# Side-chain changes in a helical minibinder against a glyoxalase-family protein

A surface of β-strands and loops that mixes oily side chains with charged ones poses a chemical problem: a binder must cover the nonpolar patches without leaving buried polar groups unpaired. Here the surface belongs to a glyoxalase/fosfomycin resistance/dioxygenase domain-containing protein from a Chloroflexota bacterium, and the binder has 72 residues in four helices.

Target sequence: MSINARFGMVIEYAEDLASTRGFLVDVLGLQVEREAPNFIQLSDGRGGTFAIANDESLSGTREPEIYWVVDDAEAAFREVSASGDIARPLQALPFGKVFGVRDPNAQTHFVIEFARERPSRPA

Starting binder: MIDEIRELFELFEDGDLGFFEYYRIVKREIRNDDDLSEEEKEALFYLLLFIRYYYMNGLDISGFFDYLELLQ

Co-folded model of the target and the binder:
């Protein structure tokens, strides 16, 4: 059984953004898309997104955040719950839906569905 | 907490604060708020996660403030 997720992005947490940026650009060949003092977003030119930040992950650790995108998070959650290790239960928000699943190494992976309509009404 | 998030968002909208600086400050304020339950913090962290992801993809995030008002 497979939820057929698409790779979304990875966010690496690093105290030294400048040296990490240098590695990603000069060694791995990524391109900077957005740059701020505390956050750098990069692309591989093929739809892959990688980011680095110099604070903590959402869990308060330096663990990378790994994101996968699905078209139907409720269906994906049902499939994963049957045999997987749910780290974070499914939650519905105005921007979409998200749950977390632990892999065999205890790394949490976020599985996200984006809302079809923008939550900007009535902006 | 919500009042402070609104105040910081106004600084971002006015151009006085960059988005990722806003995101970092709000995340820290939520994490350090002793009046929020663990469940409330998690819900707010997921909201921040989506706002950041939308912003990174060039999508409009102006509706975030309207959603905060609904959480009342």
């Amino acid at each position: 059984m497979s939820i057929n997720a698409r790779f979304g992005m990875v966010i690496e947490y690093a105290e030294d953004l400048a040296s990490t940026r240098g590695f990603l650009v000069d060694v791995l060949g990524l391109q900077v898309e957005r740059e701020a003092p505390n956050f750098i977003q990069l692309s591989d030119g093929r739809g892959g997104t990688f980011a680095i930040a110099n604070d903590e992950s959402l869990s308060g650790t330096r663990e990378p955040e790994i994101y996968w995108v699905v078209d139907d998070a409720e269906a994906a959650f049902r499939e994963v719950s049957a045999s997987g290790d749910i780290a974070r239960p499914l939650q519905a928000l105005p921007f979409g839906k998200v749950f977390g699943v632990r892999d065999p190494n205890a790394q949490t992976h976020f599985v996200i569905e984006f809302a079809r309509e923008r939550p900007s009404r009535p902006a | 907490m919500i009042d402070e998030i609104r105040e910081l968002f106004e600084l971002f909208e006015d151009g006085d604060l960059g988005f990722f600086e806003y995101y970092r400050i709000v995340k820290r304020e939520i994490r350090n708020d002793d009046d929020l339950s663990e469940e409330e913090k998690e819900a707010l962290f997921y909201l921040l996660l989506f706002i950041r992801y939308y912003y990174m993809n060039g999508l409009d995030i102006s509706g975030f403030f309207d959603y905060l008002e609904l959480l009342q």

Every structure and outcome here reflects a computational view of the interface, not a laboratory measurement. Each design is made from, and compared with, the baseline, meaning the best sequence up to that point. Changed positions always belong to the binder.

## Helix 3 and the target's R88–Q91 edge

Design 1 changes E to V at position 42 and G to N at position 63. E42 forms a salt bridge with target R88, while G63 has no steady partner. Predicted affinity stands about level with that of the baseline, which is retained. V42 only grazes target R88 and Q91, and N63 brushes target R118 and P119. The salt bridge appears dispensable, although new contacts from binder Y67 to target F95 and P119 could mask its loss.

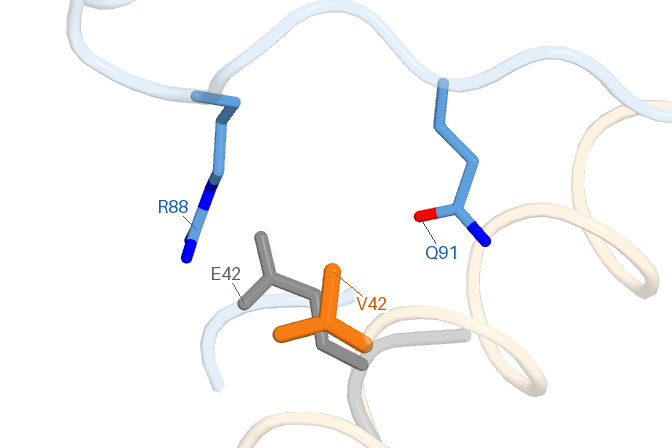
E to V at position 42 beside target R88 and Q91, with the old side chain gray, the new one orange and target residues blue. The close-ups each come from a single predicted structure, whose polar contacts are dashed; the discussion ignores those that don't recur across predictions.

Design 2 changes Y to T at position 46 and L to M at position 49. Y46 lies against target R88, Q91, V98 and F110, and L49 against target L58 and Y67. The variant looks like a better binder in prediction and becomes the baseline. T46 hydrogen-bonds to target R88 and Q91 and packs against Q91 and L93. M49 keeps the leucine's partners and takes over target V98 and F110. The pair plausibly divides the work, with a small hydroxyl serving the polar edge and a flexible nonpolar chain covering the sheet.

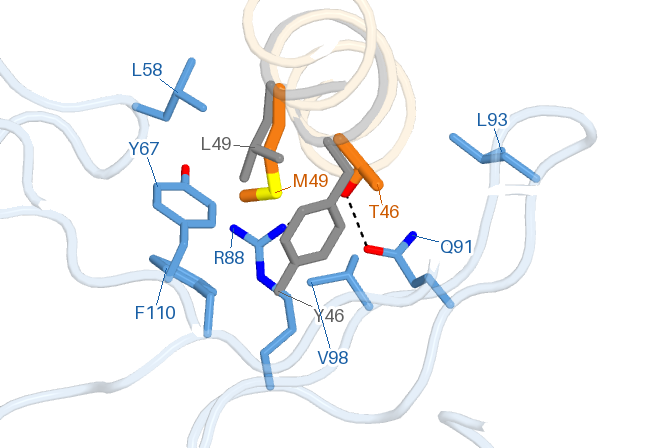
Y to T at position 46 and L to M at position 49, with target L58, Y67, R88, Q91, L93, V98 and F110.

## The central sheet and its flanking loops

Design 3 changes L to P at position 47, L to I at position 48 and M to L at position 49. L47 rests on target F95, L48 has no steady partner, and M49 spans target L58, Y67, V98 and F110. The main point about these changes is that they greatly weaken the predicted interaction, so the baseline stays. No reliable bound arrangement emerges. Proline is the likeliest cause, since it disrupts backbone hydrogen bonding within helix 3, whereas the starting binder accommodates L49.

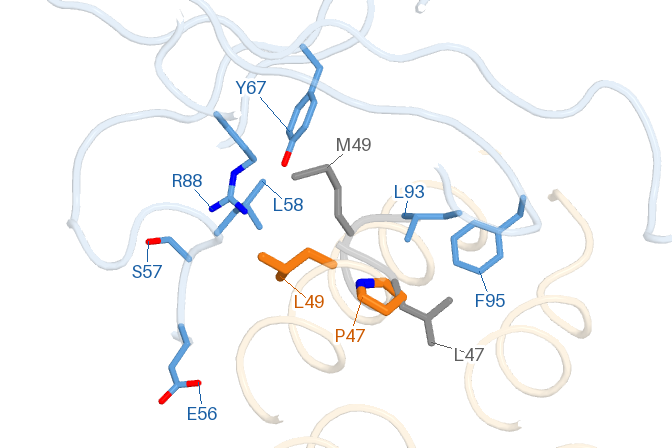
M to L at position 49 and L to P at position 47, with target E56, S57, L58, Y67, R88, L93 and F95.

Design 4 changes T to V at position 46, R to Q at position 52 and G to V at position 63. T46 hydrogen-bonds to target R88 and Q91, and G63 skims target F95. R52 forms a salt bridge with target E65, hydrogen-bonds to target Y13 and Y67, and packs against target I11 and F39. Predicted binding is severely impaired, and the changes are dropped. The binder's placement becomes uncertain. Glutamine lacks arginine's reach and charge, and valine lacks threonine's hydroxyl, so either could be responsible.

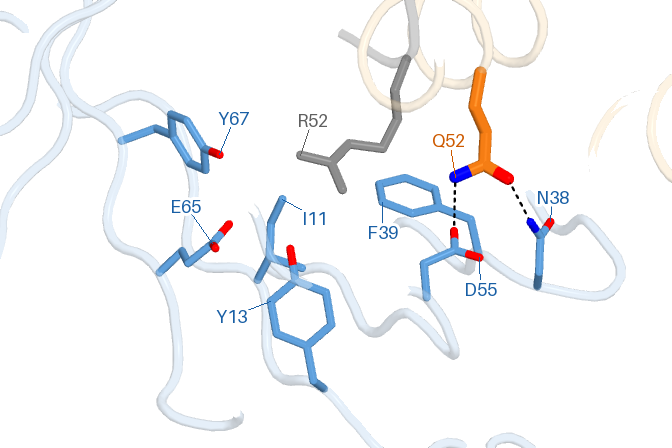
R to Q at position 52, with target I11, Y13, N38, F39, D55, E65 and Y67.

Design 5 changes K to F at position 27, A to N at position 43 and R to F at position 52. K27 pairs with target D55, hydrogen-bonds to the backbone of target E56 and leans on target L58. A43 grazes target Q91, and R52 sits among target E65, Y13 and Y67. This sequence is predicted to bind far more loosely and is set aside. It yields no dependable complex, perhaps because phenylalanine offers nothing to the acidic partners of either basic residue.

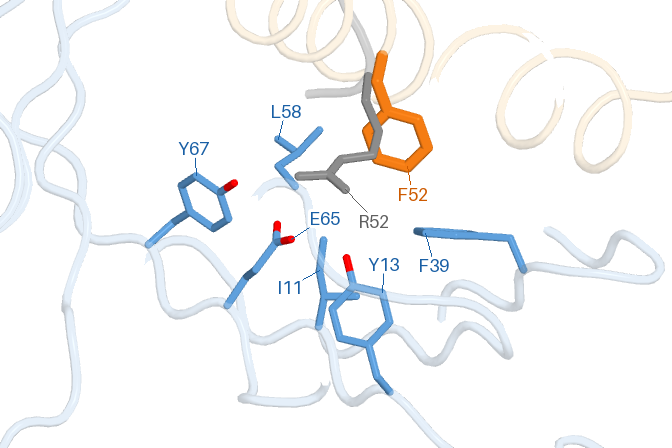
R to F at position 52, with the variant laid onto the earlier pose beside target I11, Y13, F39, L58, E65 and Y67.

Design 6 changes K to L at position 27, F to Y at position 45 and L to K at position 47. K27 engages target D55, E56 and L58, F45 also touches L58, and L47 meets target F95. With these changes in place, the target is predicted to be engaged far worse, and the baseline holds. The model cannot settle on a binding mode. Removing a charge beside target D55 and adding one beside target F95 may both be mismatches.

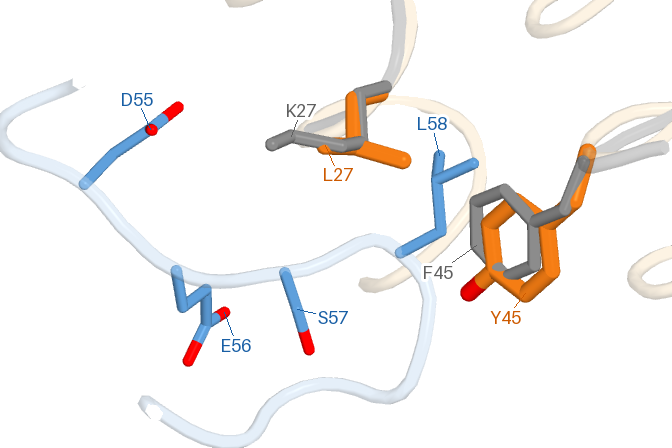
K to L at position 27 and F to Y at position 45, with the variant laid onto the earlier pose beside target D55, E56, S57 and L58.

Design 7 changes R to L at position 52, Y to M at position 53 and M to H at position 56. R52 holds its polar network around target E65. Y53 covers target M9, Y67, I112 and F114, while M56 packs against target M9, F39 and Q41. Predicted affinity falls far below that of the baseline, which remains. L52 keeps only target I11, M53 loses target M9 and I112, and H56 loses target F39 while hydrogen-bonding to Q41. Lost polar pairing and thinner nonpolar cover probably both contribute.

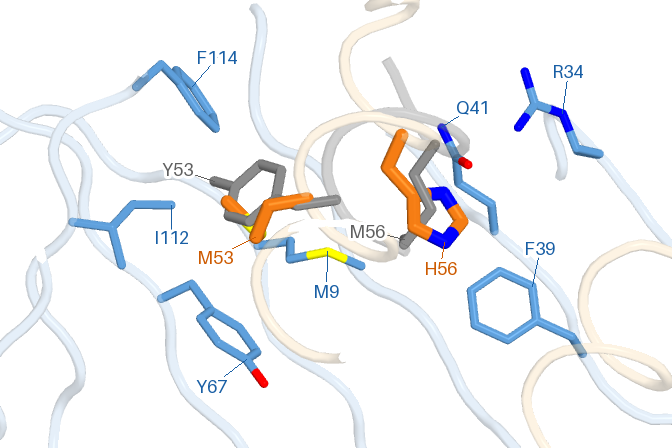
Y to M at position 53 and M to H at position 56, with target M9, R34, F39, Q41, Y67, I112 and F114.

## Helix 2 and the rim of the site

Design 8 changes D to P at position 16, L to T at position 17 and A to L at position 43. Neither D16 nor L17 has a steady partner, and A43 only skims target Q91. The variant looks like a better binder by computation and is carried forward. P16 packs against target R34 and T17 against target P37, while L43 lightly touches target Q91 and L93. The gain may come from extending the interface at the start of helix 2, where proline is easier to accommodate than in mid-helix.

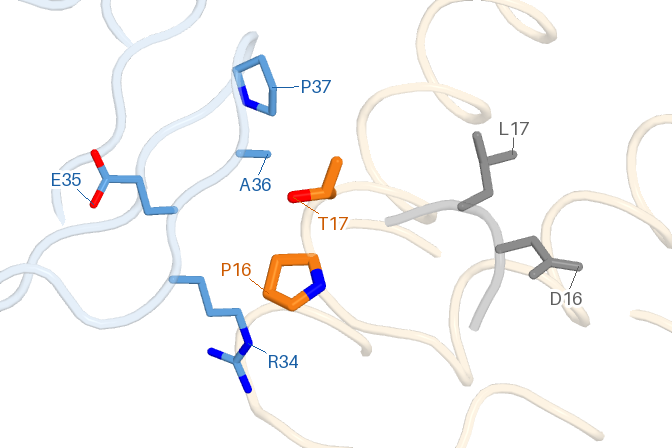
D to P at position 16 and L to T at position 17, with the old binder laid onto the new pose beside target R34, E35, A36 and P37.

Design 9 changes F to V at position 20 and Y to R at position 67. F20 packs against target A36 and F39 and makes a backbone hydrogen bond to target N38. Binder Y67 covers target L93, P94 and F95. The changes sharply weaken the predicted interaction and are discarded. V20 keeps the packing partners but not the hydrogen bond, and R67 retains only target P94. Binder T17 and R52 also lose packing contacts. One or both aromatic rings probably help seat the binder.

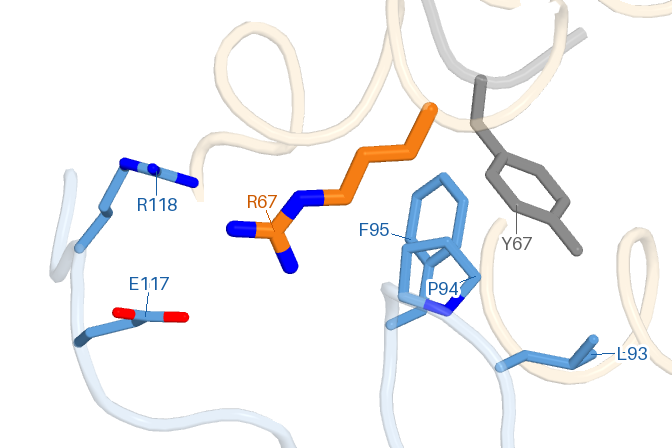
Y to R at position 67, with target L93, P94, F95, E117 and R118.

Design 10 changes R to S at position 24 and L to R at position 59. R24 lies against target N38 and D55, and L59, in a loop, has no steady partner. Predicted binding is improved, making this the baseline. S24 hydrogen-bonds to target D55, while R59 packs against target F114 and hydrogen-bonds to the backbone of target A115. Binder P16 and E21 gain contact with target E35 and P37, respectively. A smaller residue may let helix 2 settle closer, but the new arginine could equally explain the gain.

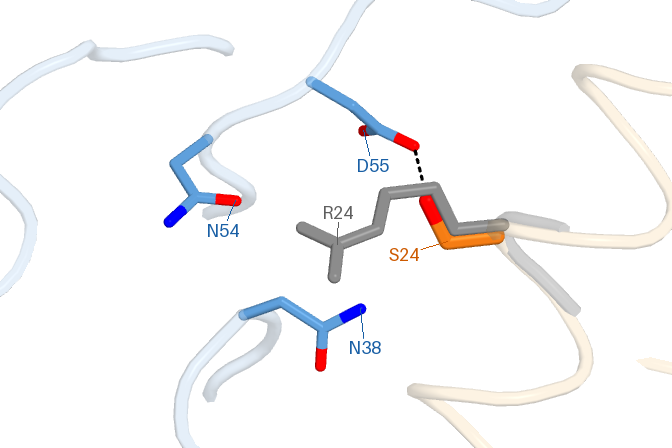
R to S at position 24, with target N38, N54 and D55.

## The target's R88–F95 region and the binder's supporting helices

Design 11 changes F to E at position 45, T to D at position 46 and Y to F at position 67. F45 touches target L58, T46 hydrogen-bonds to target R88 and Q91, and binder Y67 covers target L93, P94 and F95. The sequence is expected to bind far more loosely and is not kept. No trustworthy docked structure results. Although aspartate might pair with target R88, adjacent carboxylates near nonpolar surface would be costly to desolvate. They seem likelier causes than the conservative change at position 67.

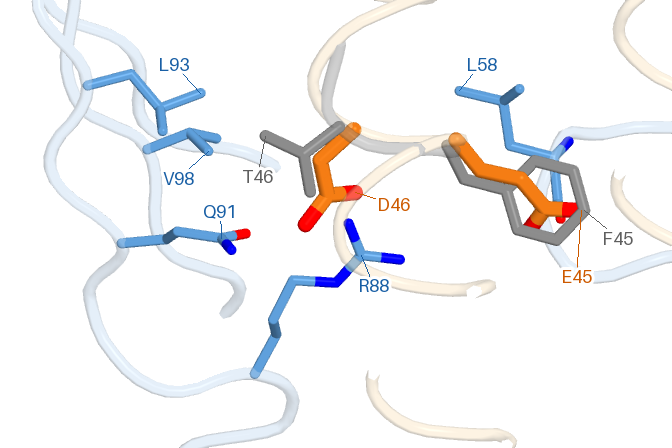
T to D at position 46 and F to E at position 45, with the variant laid onto the earlier pose beside target L58, R88, Q91, L93 and V98.

Design 12 changes E to K at position 7 and D to E at position 14, both in helix 1 and without steady target contact. With these in place, the target is predicted to be engaged about as well as before, and the baseline is unchanged. Neither new residue makes steady contact, which probably explains why even a charge reversal is tolerated.

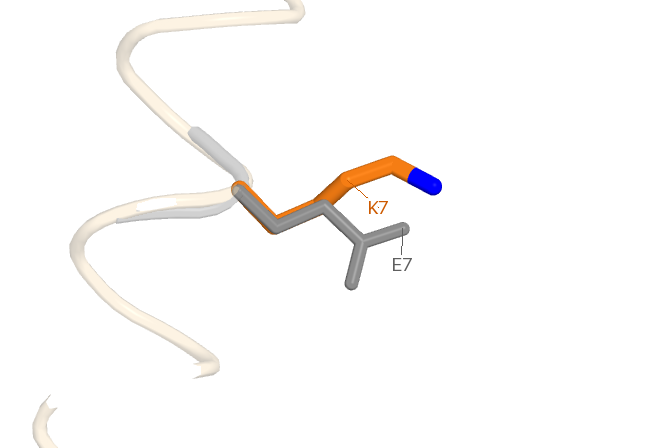
E to K at position 7, with no target residue close enough to be drawn.

Design 13 changes F to I at position 9, L to F at position 44 and L to I at position 47. Of the old residues, only L47 steadily touches the target, at F95. Predicted affinity stands above that of the baseline, and all three changes are adopted. I9 and F44 have no steady partners, and I47 merely brushes target L93 and F95. Elsewhere, binder F50 regains target F114 and R59 reaches target E117. The changed residues' own contacts do not explain the gain; altered packing within the binder might.

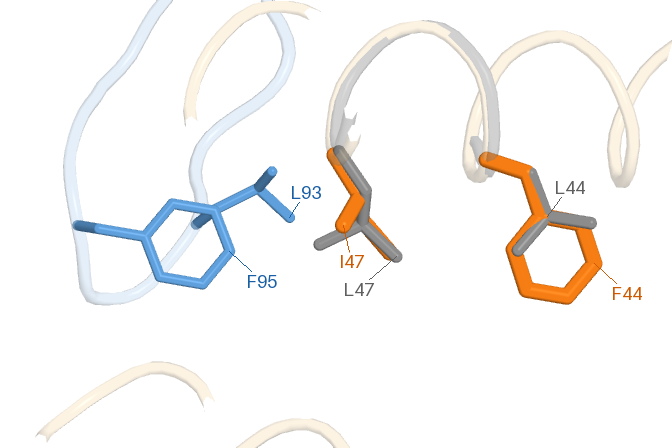
L to I at position 47 and L to F at position 44, with target L93 and F95.

Design 14 changes I to V at position 30 and F to I at position 64. I30 has no steady partner, and F64 rests on target F95. The variant looks like neither a better nor a worse binder in prediction, so the baseline stays. V30 makes no steady contact, and I64 still packs against target F95, suggesting that an aliphatic side chain suffices there.

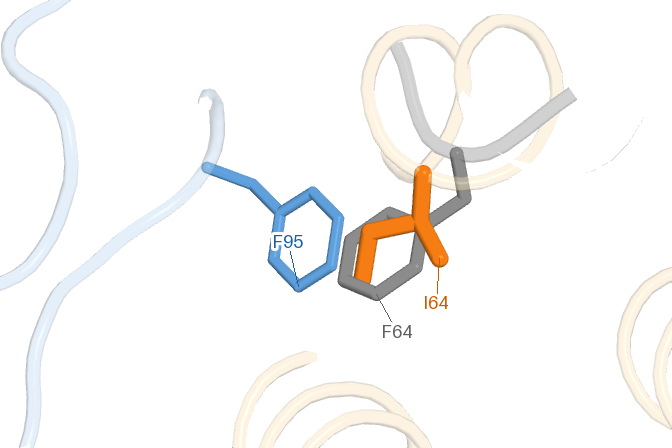
F to I at position 64, with target F95.

Design 15 changes Y to F at position 23, N to K at position 57 and F to I at position 64. Y23 grazes target L58, N57 grazes target F114, and F64 packs against target F95. Together the changes strengthen the predicted interaction and form the new baseline. F23 packs against target L58, K57 hydrogen-bonds to target T49, and I64 keeps target F95. Since I64 brings no evident gain in design 14, the less polar ring or the lysine's longer reach is the likelier source.

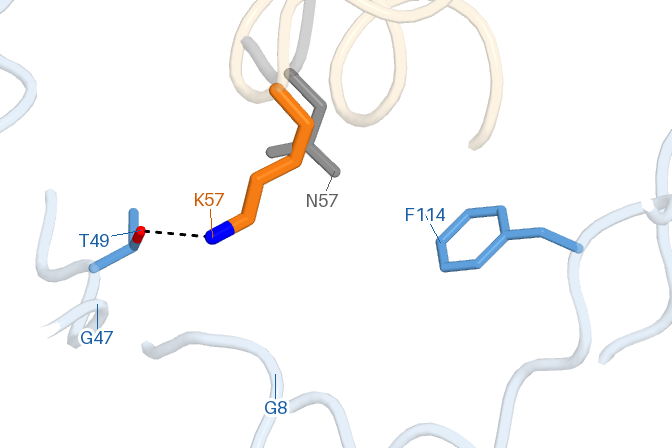
N to K at position 57, with target G8, G47, T49 and F114.

Design 16 changes T to S at position 46 and Y to N at position 67. T46 hydrogen-bonds to target R88 and Q91 and packs against Q91 and L93, while binder Y67 covers target L93, P94 and F95. Predicted binding is impaired, and the baseline is kept. S46 loses the hydrogen bonds and only skims the surface, and N67 retains only target P94. Threonine's methyl group may help position its hydroxyl, though losing the aromatic ring could matter as much.

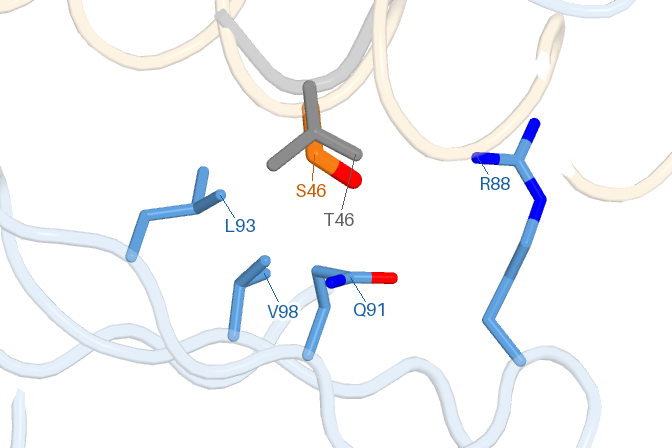
T to S at position 46, with target R88, Q91, L93 and V98.

## The whole interface

The best overall is design 15, which accumulates the changes from designs 2, 8, 10, 13 and 15. It is predicted to bind far better than the starting binder, with a confidently modelled interface.

Final binder: MIDEIRELIELFEDGPTGFFEYFSIVKREIRNDDDLSEEEKELFFTILMFIRYYYMKGRDISGIFDYLELLQ

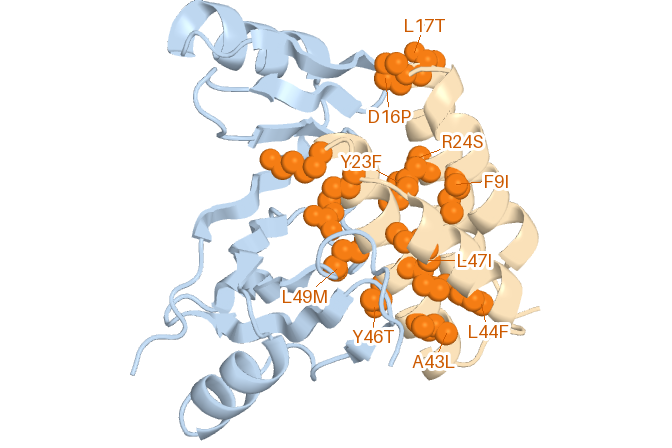
The final complex, with the target pale blue, the binder pale orange and side chains that differ from the start as orange spheres.

The predictions favor a helix 3 that covers the target's sheet with large nonpolar side chains. Binder M49 meets target L58, Y67, V98 and F110, while binder Y53 and M56 close over target M9. Binder F50, never varied, spans target F95 to V98 as well as I112 and F114. On the flanks, the favored designs keep aromatic residues at position 20, against target A36 and F39, and at position 67, against target L93 to F95. Isoleucine serves at positions 47 and 64.

The favored polar groups have specific partners: arginine at 52 for target E65, Y13 and Y67, lysine at 27 for target D55, and threonine at 46 for target R88 and Q91. At the rim, binder P16, T17, F23, S24, K57 and R59 each add a contact in designs with improved predicted binding.

Because every design combines changes, these preferences remain inferences. The predictions argue against proline within helix 3, charged residues at positions 45 to 47, loss of the basic side chains at 27 and 52, and replacement of the rings at 20, 53 and 67 with nonaromatic side chains.